# Nanobody mutations at the surface of an Imm45 immunity protein

The target is an Imm45 family immunity protein from an unclassified Variovorax, and the sequence shown may be one domain of it. The binder is a 117-residue nanobody.

Target: MEFWKKLNDYSNEYVKCGAVLRVPSVEKNRENWYREDIVDLMVFYAGAAFKDAACGLICISGHKAGRINATFPLESGDGNGNGLRRDWLISNWNRWVYMEGDINDVWIRDPEPVQSMPSVFLEKRD

Starting nanobody: EVQLVESGGGLVQPGGSLRLSCAASGGTSSFTVIGWFRQAPGKEREFVAAINRFSDSTAYADSVKGRFTISADNSKNTAYLQMNSLKPEDTAVYYCAKLGAKGYDDWGQGTLVTVSS

The two are predicted to dock like this:
Amino acid sequence: MEFWKKLNDYSNEYVKCGAVLRVPSVEKNRENWYREDIVDLMVFYAGAAFKDAACGLICISGHKAGRINATFPLESGDGNGNGLRRDWLISNWNRWVYMEGDINDVWIRDPEPVQSMPSVFLEKRD
Amino acid sequence: EVQLVESGGGLVQPGGSLRLSCAASGGTSSFTVIGWFRQAPGKEREFVAAINRFSDSTAYADSVKGRFTISADNSKNTAYLQMNSLKPEDTAVYYCAKLGAKGYDDWGQGTLVTVSS
């Protein structure tokens, strides 16, 4: 659980590509949600496919996994395609992502590095 | 450089229905949110409904909840506003717009809806 924090408590100016937002998919004002009522959205670089976009969100859980959830304008980005401005995302959540959602229910975790490899992948050669 | 064109406006009696269309053209666009607004004579433009065309998340003004339904057909780059149970108060020019970084930009030219006997 140390990996997850509320988006409102996230201290970095930018949310990096690969970061994941955990979002309730059901009505606001609930304190708890079952796993089936949660959607995970990953920050991805949308500019490779869309010239007028910076980053976006892509669904990585449930039946919508692999589908784009939103693309965000160039002004929301860091100018380099590596991240999404945190304050822009928070201020624009209800207009862009979930219009009747509650930004206070959104959780975030940073991109997770690969911690182990299958044994057939070797570290280095000399 | 998205061009938005509204259609489907007209004269309808109270209690009737209309379906407005907002067709998007020009460029390869990644725009996410389309909104409908309306402006009655002598009044300021007001929000009606919006949709995230990827997720189908929607919002409605209180005055139209339960009567209007916004939808999108991405294969046609078109958003729709289904207006049911129309009232004289719904008489206005209806505009669609794309949401940009600091608010709605790229407005259509508008389509007139008149609800009258």

Residues are numbered sequentially along each chain, without an antibody numbering scheme. The site includes a target loop around F50 and D52, the stretch from I68 to E75, and a helix and loop running from R95 to E100.

In the starting design, CDR1 residues S30 and T32 hydrogen-bond to target T71, while V33 lies against target W96 and M99. CDR2 reaches from target I68 to Y98 and M99, and CDR3 covers target P73, E75, R95 and W96.

All structures, and every gain or loss in binding, are computed predictions that no measurement has confirmed. Each variant is built on the best design so far, the incumbent, and compared with it.

## Variant 1

F54L with Y104G is predicted to be very harmful. In CDR2, F54 rests on target I68 and N69, while Y104 in CDR3 only grazes target R95. The variant has no reliable modelled position on the target, so its contacts are unknown. Both mutations remove an aromatic ring, and either could be responsible. The starting design remains the incumbent.

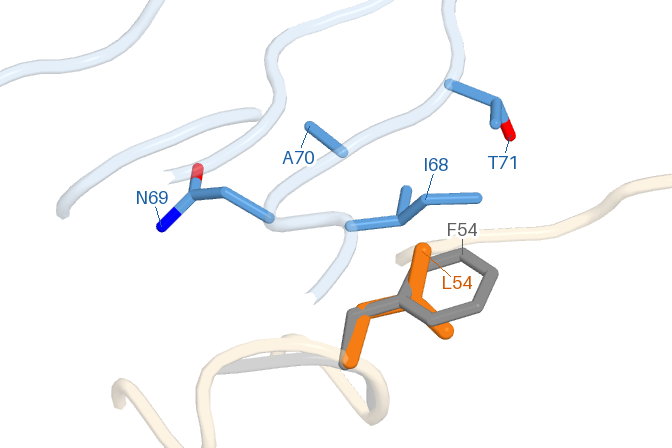
F54L beside target I68, N69, A70 and T71, with the old side chain in gray, the new one in orange and target residues in blue. Each close-up shows one of several predicted models, with close polar atoms joined by dashes; the description keeps to bonds found in a majority of the models.

## Variant 2

S29Y with F31I, both in CDR1, is predicted to strengthen binding. S29 only brushes target F50 and D52, whereas Y29 packs against F50. Position 31 goes from slight contact with target T71 to no persistent contact, and binder S30 loses hydrogen bonds to target D52 and T71. Burying aromatic surface may outweigh those losses, although the two mutations cannot be credited separately. Both enter the incumbent.

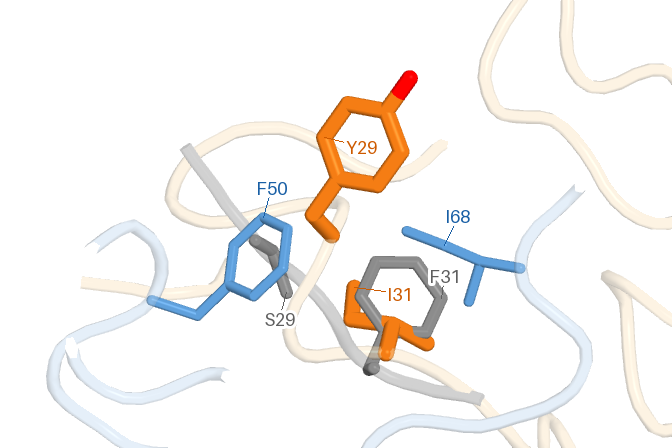
S29Y and F31I near target F50 and I68, with the old binder laid onto the new pose.

## Variant 3

I51L with G100E is predicted to weaken binding greatly. Before and after, CDR2 position 51 hardly touches target M99, and CDR3 position 100 hardly touches target W96. Binder S55 even gains packing on target Y98, so the contacts do not explain the loss. The pair is discarded.

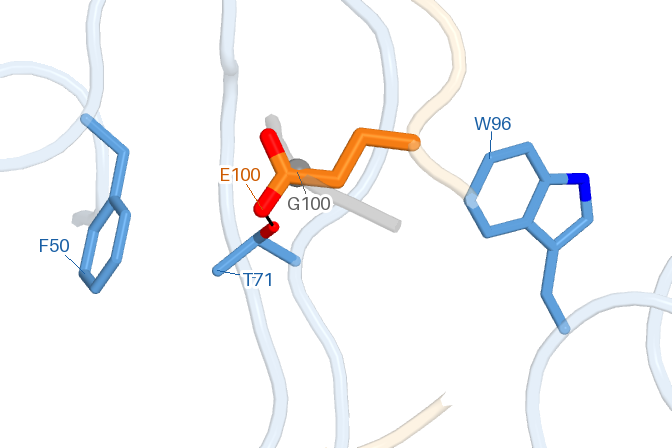
G100E near target F50, T71 and W96, with the old binder laid onto the new pose.

## Variant 4

Combining F54I and G100I is predicted to be very harmful. Where the incumbent sets F54 on target I68 and N69 and G100 beside target W96, the variant cannot be placed with confidence. Isoleucine lacks the flat face of phenylalanine and allows much less backbone freedom than glycine, so either change might matter. Neither is kept.

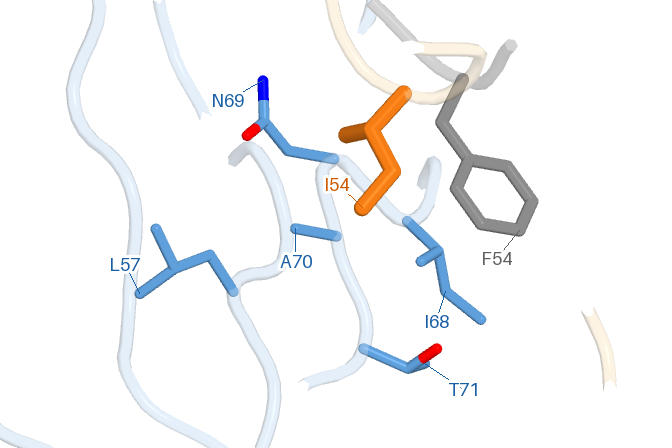
F54I near target I68, N69, A70 and T71, with the variant laid onto the earlier design's pose.

## Variant 5

A50M with A101R is predicted to weaken binding severely. Both alanines sit directly against the target, A50 of CDR2 on target M99 and A101 of CDR3 on target P73 and E75. No dependable pose emerges for the variant. Arginine could in principle pair with the glutamate, but there may be too little room for a long side chain at one or both positions. The alanines stay.

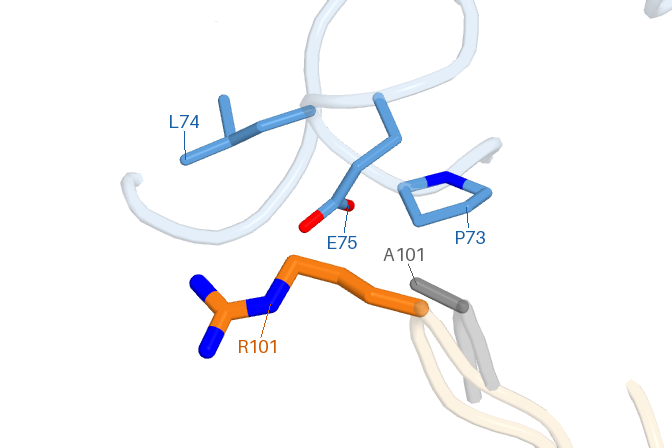
A101R near target P73, L74 and E75, with the variant laid onto the earlier design's pose.

## Variant 6

S30L with L99I is predicted to be harmful. In CDR1, L30 packs on target F50 and T71, where the incumbent's serine only skims target D52 and T71. In CDR3, I99 meets target R95 and W96 just as leucine does. The added packing offers no explanation, though the missing hydroxyl or isoleucine's different branching might carry a cost. The incumbent stands.

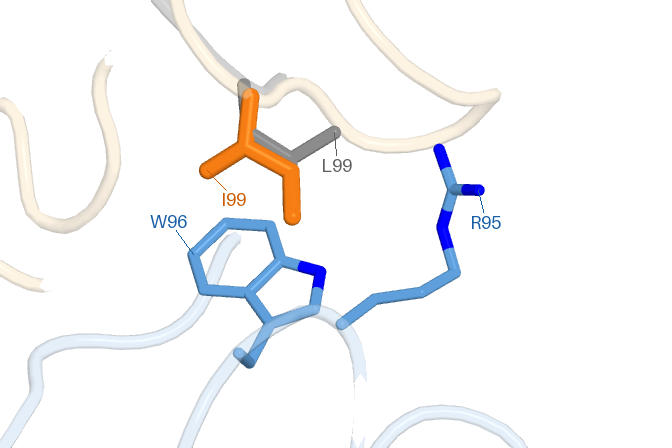
L99I beside target R95 and W96.

## Variant 7

T28Q with A59L is predicted to be helpful. T28 in CDR1 has no lasting contact, but Q28 packs on target K51, and their backbones share a hydrogen bond. At the other end of the site, CDR2 residue L59 keeps alanine's contact with target M99 and extends to target E100. Longer side chains seem to enlarge the interface at its edges, though each one's share is unknown. Both are carried forward.

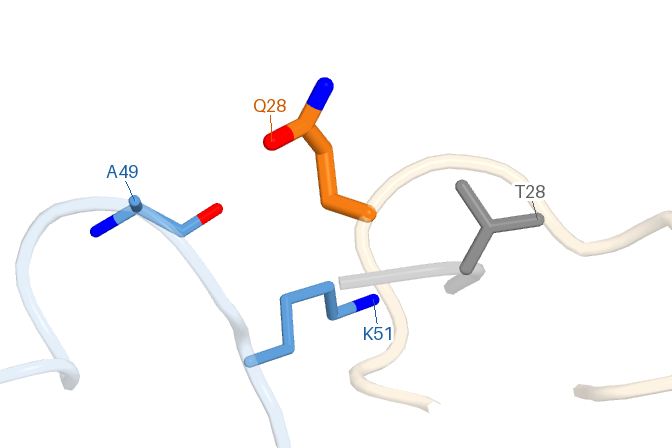
T28Q near target A49 and K51, with the old binder laid onto the new pose.

## Variant 8

N52Y with A101F is predicted to be very harmful. N52 in CDR2 hydrogen-bonds to the backbone of target N69 and W96, and A101 fits against target P73 and E75. With rings at both positions, the binder's placement becomes uncertain. Tyrosine probably cannot reproduce the amide's bonds, and phenylalanine may crowd its neighbours. Both mutations are dropped.

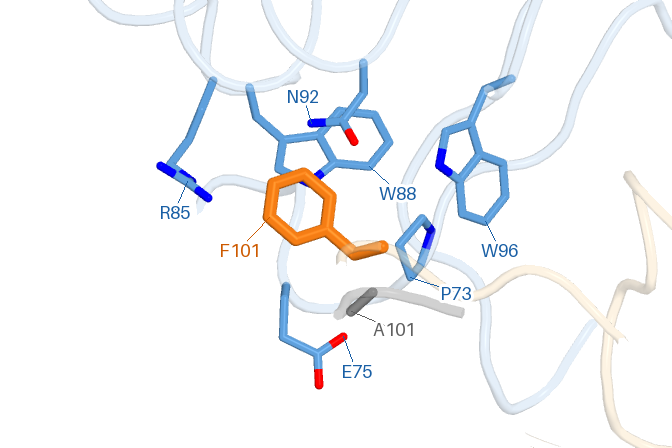
A101F near target P73, E75, W88 and W96, with the variant laid onto the earlier design's pose.

## Variant 9

On its own, S55N in CDR2 is predicted to strengthen binding. The serine's backbone hydrogen-bonds to target K64. Asparagine trades this for hydrogen bonds to target N69 and the backbone of target V97, and it packs on target N69 and Y98. Its amide can both donate and accept hydrogen bonds, which probably suits it to bridging these two target segments. N55 joins the incumbent.

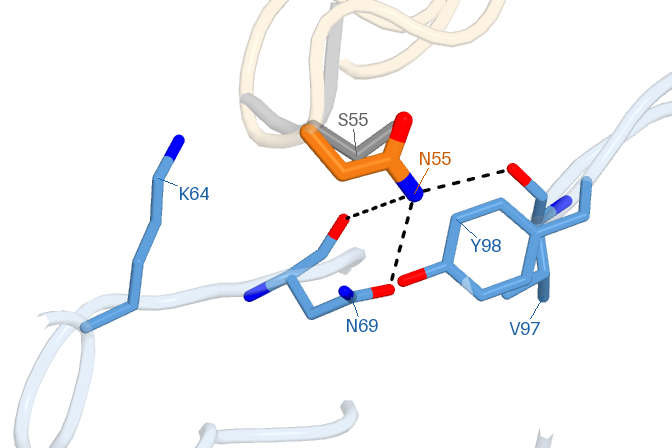
S55N among target K64, N69, V97 and Y98.

## Variant 10

D56M with G100I is predicted to weaken binding sharply. D56 in CDR2 is only marginally in contact with target K64, as G100 is with target W96, yet the variant has no trustworthy pose. Removing a negative charge near a lysine could contribute. Suspicion also falls on losing the glycine, as in variants 3 and 4, although each of these carries a second mutation. The incumbent is unchanged.

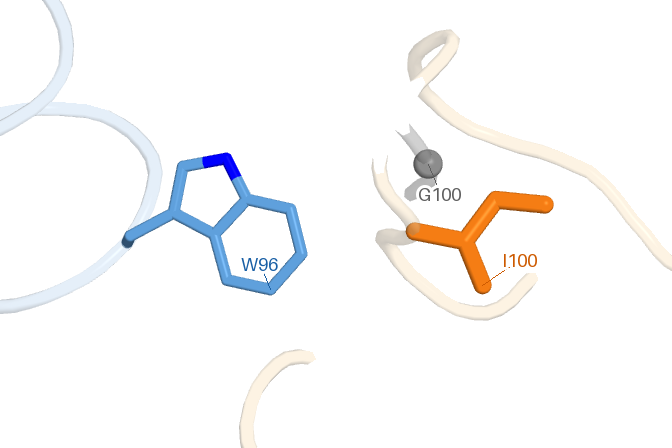
G100I beside target W96.

## Variant 11

Pairing I51W with A101Y is predicted to be very harmful. I51 scarcely reaches target M99, A101 lies against target P73 and E75, and the variant's binding position is unresolved. This matches the other large replacements of A101 and suggests limited space there. However, position 51 usually points into the nanobody's core, where tryptophan could also be disruptive. Neither mutation is retained.

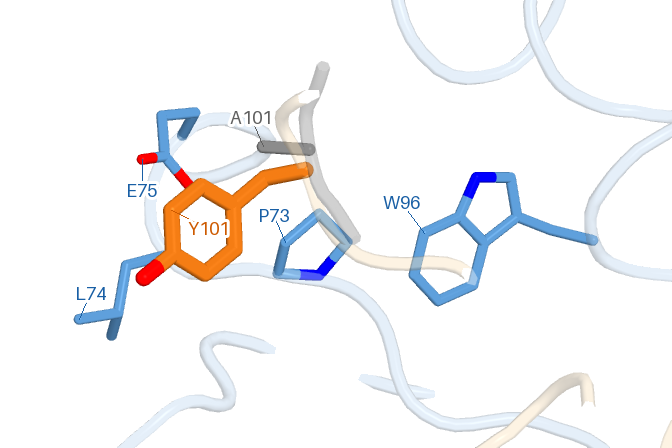
A101Y near target P73, L74, E75 and W96, with the variant laid onto the earlier design's pose.

## Variant 12

N55H with S57T, both in CDR2, is predicted to weaken binding greatly. H55 keeps the packing on target N69 and Y98 and the bond to the target V97 backbone, but loses the hydrogen bond to N69. T57 still touches Y98 but lacks serine's bond to the target M99 backbone. Binder F54 gains target A70 and T71, while L59 loses target E100. Similar chemistry in bulkier shapes appears to upset the hydrogen-bond geometry, so N55 and S57 remain.

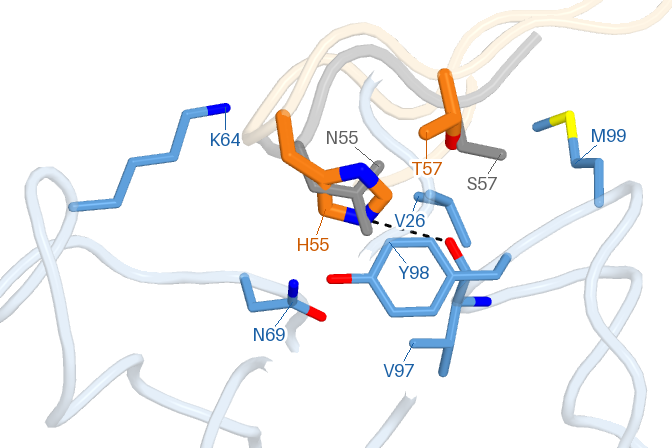
N55H and S57T near target K64, N69, V97, Y98 and M99.

## Variant 13

S30Y with V33I, both in CDR1, is predicted to be harmful. In the current incumbent, S30 packs on target F50, hydrogen-bonds to target T71 and bonds through its backbone to target D52. Y30 keeps only the packing, while I33 covers target W96 and M99 as valine does.

Binder N52 gains a bond to the target V97 backbone, but Q28 loses its packing on target K51, and binder K98 loses a salt bridge with target D52. The extra bulk may displace this polar network, and the pair is set aside.

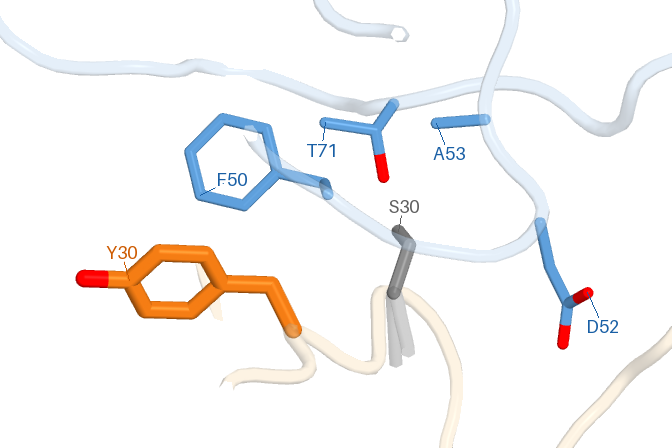
S30Y near target F50, D52, A53 and T71.

## Variant 14

L99G with G100R is predicted to be very harmful. Leucine packs on target R95 and W96, whereas G99 merely grazes W96. R100, in place of a glycine that hardly contacts the target, bonds through its backbone to target R95, as do binder A101 and G103. These new CDR3 bonds apparently cannot offset the loss of leucine's packing, of the glycine at 100, or of both. The incumbent holds.

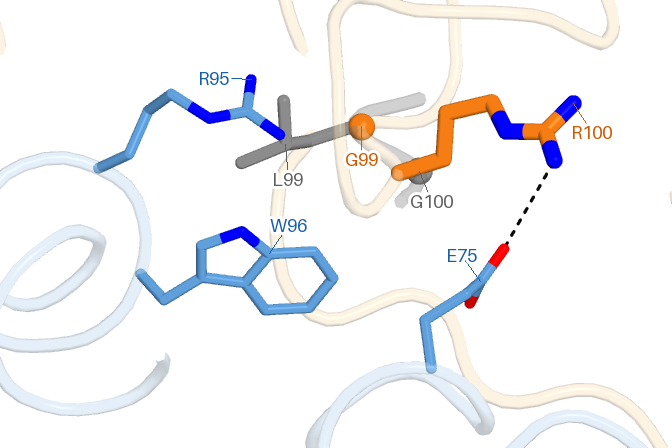
L99G and G100R near target E75, R95 and W96.

## Variant 15

G100E alone is predicted to weaken binding greatly. Glutamate, like glycine, makes only slight contact with target W96, and binder F54 gains packing on target A70, so the contacts give no reason for the loss. This mutation could by itself account for variant 3. Since acidic, basic and hydrophobic replacements all accompany large predicted losses, CDR3 probably needs glycine's small size or backbone freedom here. G100 is retained.

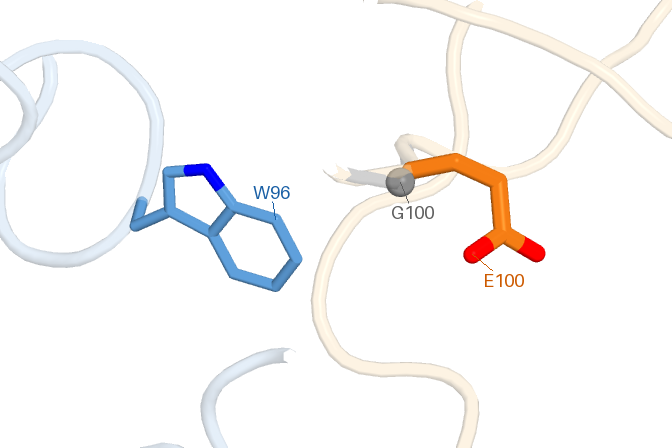
G100E beside target W96.

## Variant 16

T58S in CDR2 is predicted to be harmless, leaving binding about the same. Threonine and serine both lie at the fringe of target M99 and E100, so the deleted methyl group seems to do little at the interface. With nothing gained, the incumbent keeps T58.

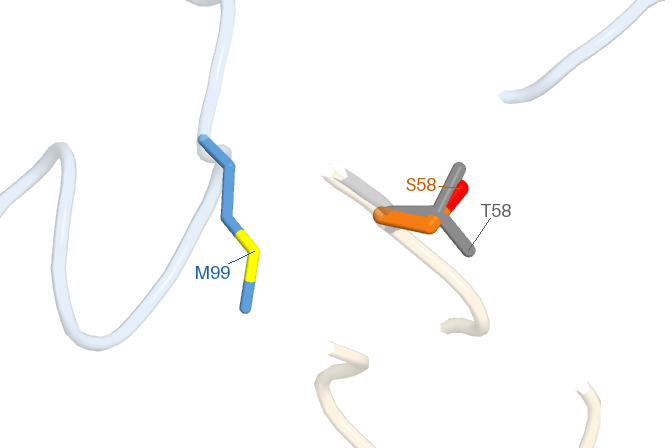
T58S beside target M99.

## Variant 17

The single mutation N52S is predicted to be very harmful. Asparagine links the backbones of target N69 and W96, and with serine the complex can no longer be modelled confidently. Serine is polar but probably too short to span both partners. Together with the tyrosine in variant 8, this suggests a need for the amide's particular reach and geometry. N52 stays.

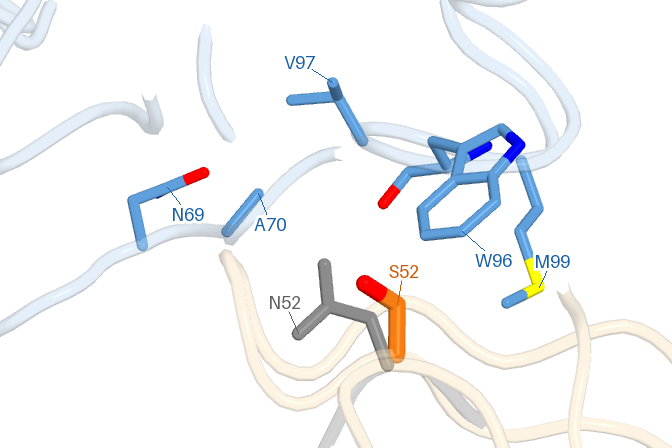
N52S near target N69, A70, W96, V97 and M99, with the variant laid onto the earlier design's pose.

## The final design

The best design is variant 9, which carries T28Q, S29Y, F31I, S55N and A59L. It is predicted to bind far better than the starting nanobody, and its interface is modelled with confidence.

Final nanobody: EVQLVESGGGLVQPGGSLRLSCAASGGQYSITVIGWFRQAPGKEREFVAAINRFNDSTLYADSVKGRFTISADNSKNTAYLQMNSLKPEDTAVYYCAKLGAKGYDDWGQGTLVTVSS

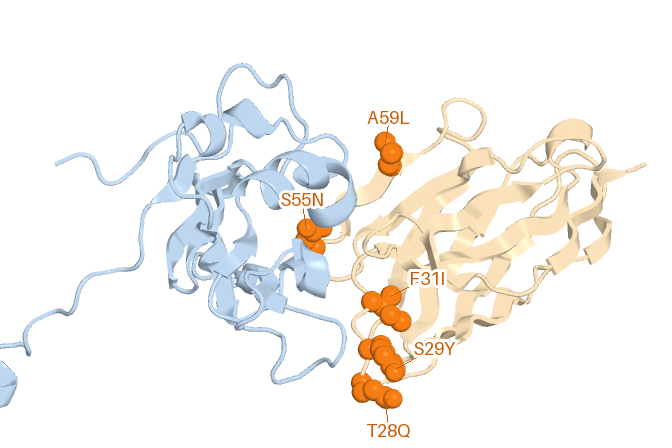
The whole final complex, with the target in pale blue, the binder in pale orange and side chains that differ from the start as orange spheres.

## What this target wants from a binder

The predictions favor compact polar side chains where CDR2 meets the target's backbone. Asparagines at binder positions 52 and 55 each bridge target N69 and the W96–V97 segment, and both are supported by single mutations. Binder S57 bonds to the target M99 backbone, S30 and T32 hold target T71, and K98 pairs with target D52.

Hydrophobic packing surrounds these bonds. Binder V33, A50 and L99 cover target W96 and M99, F54 rests on target I68 and N69, and A101 meets target P73 and E75. Larger side chains appear welcome at the edges, with binder Q28 and Y29 ending up against target K51 and D52, and L59 against target M99 and E100.

Above all, the predictions argue against replacing binder G100 or N52. Evidence from paired mutations also discourages bulk at positions 30 and 101, and giving up the ring at 54 or the leucine at 99.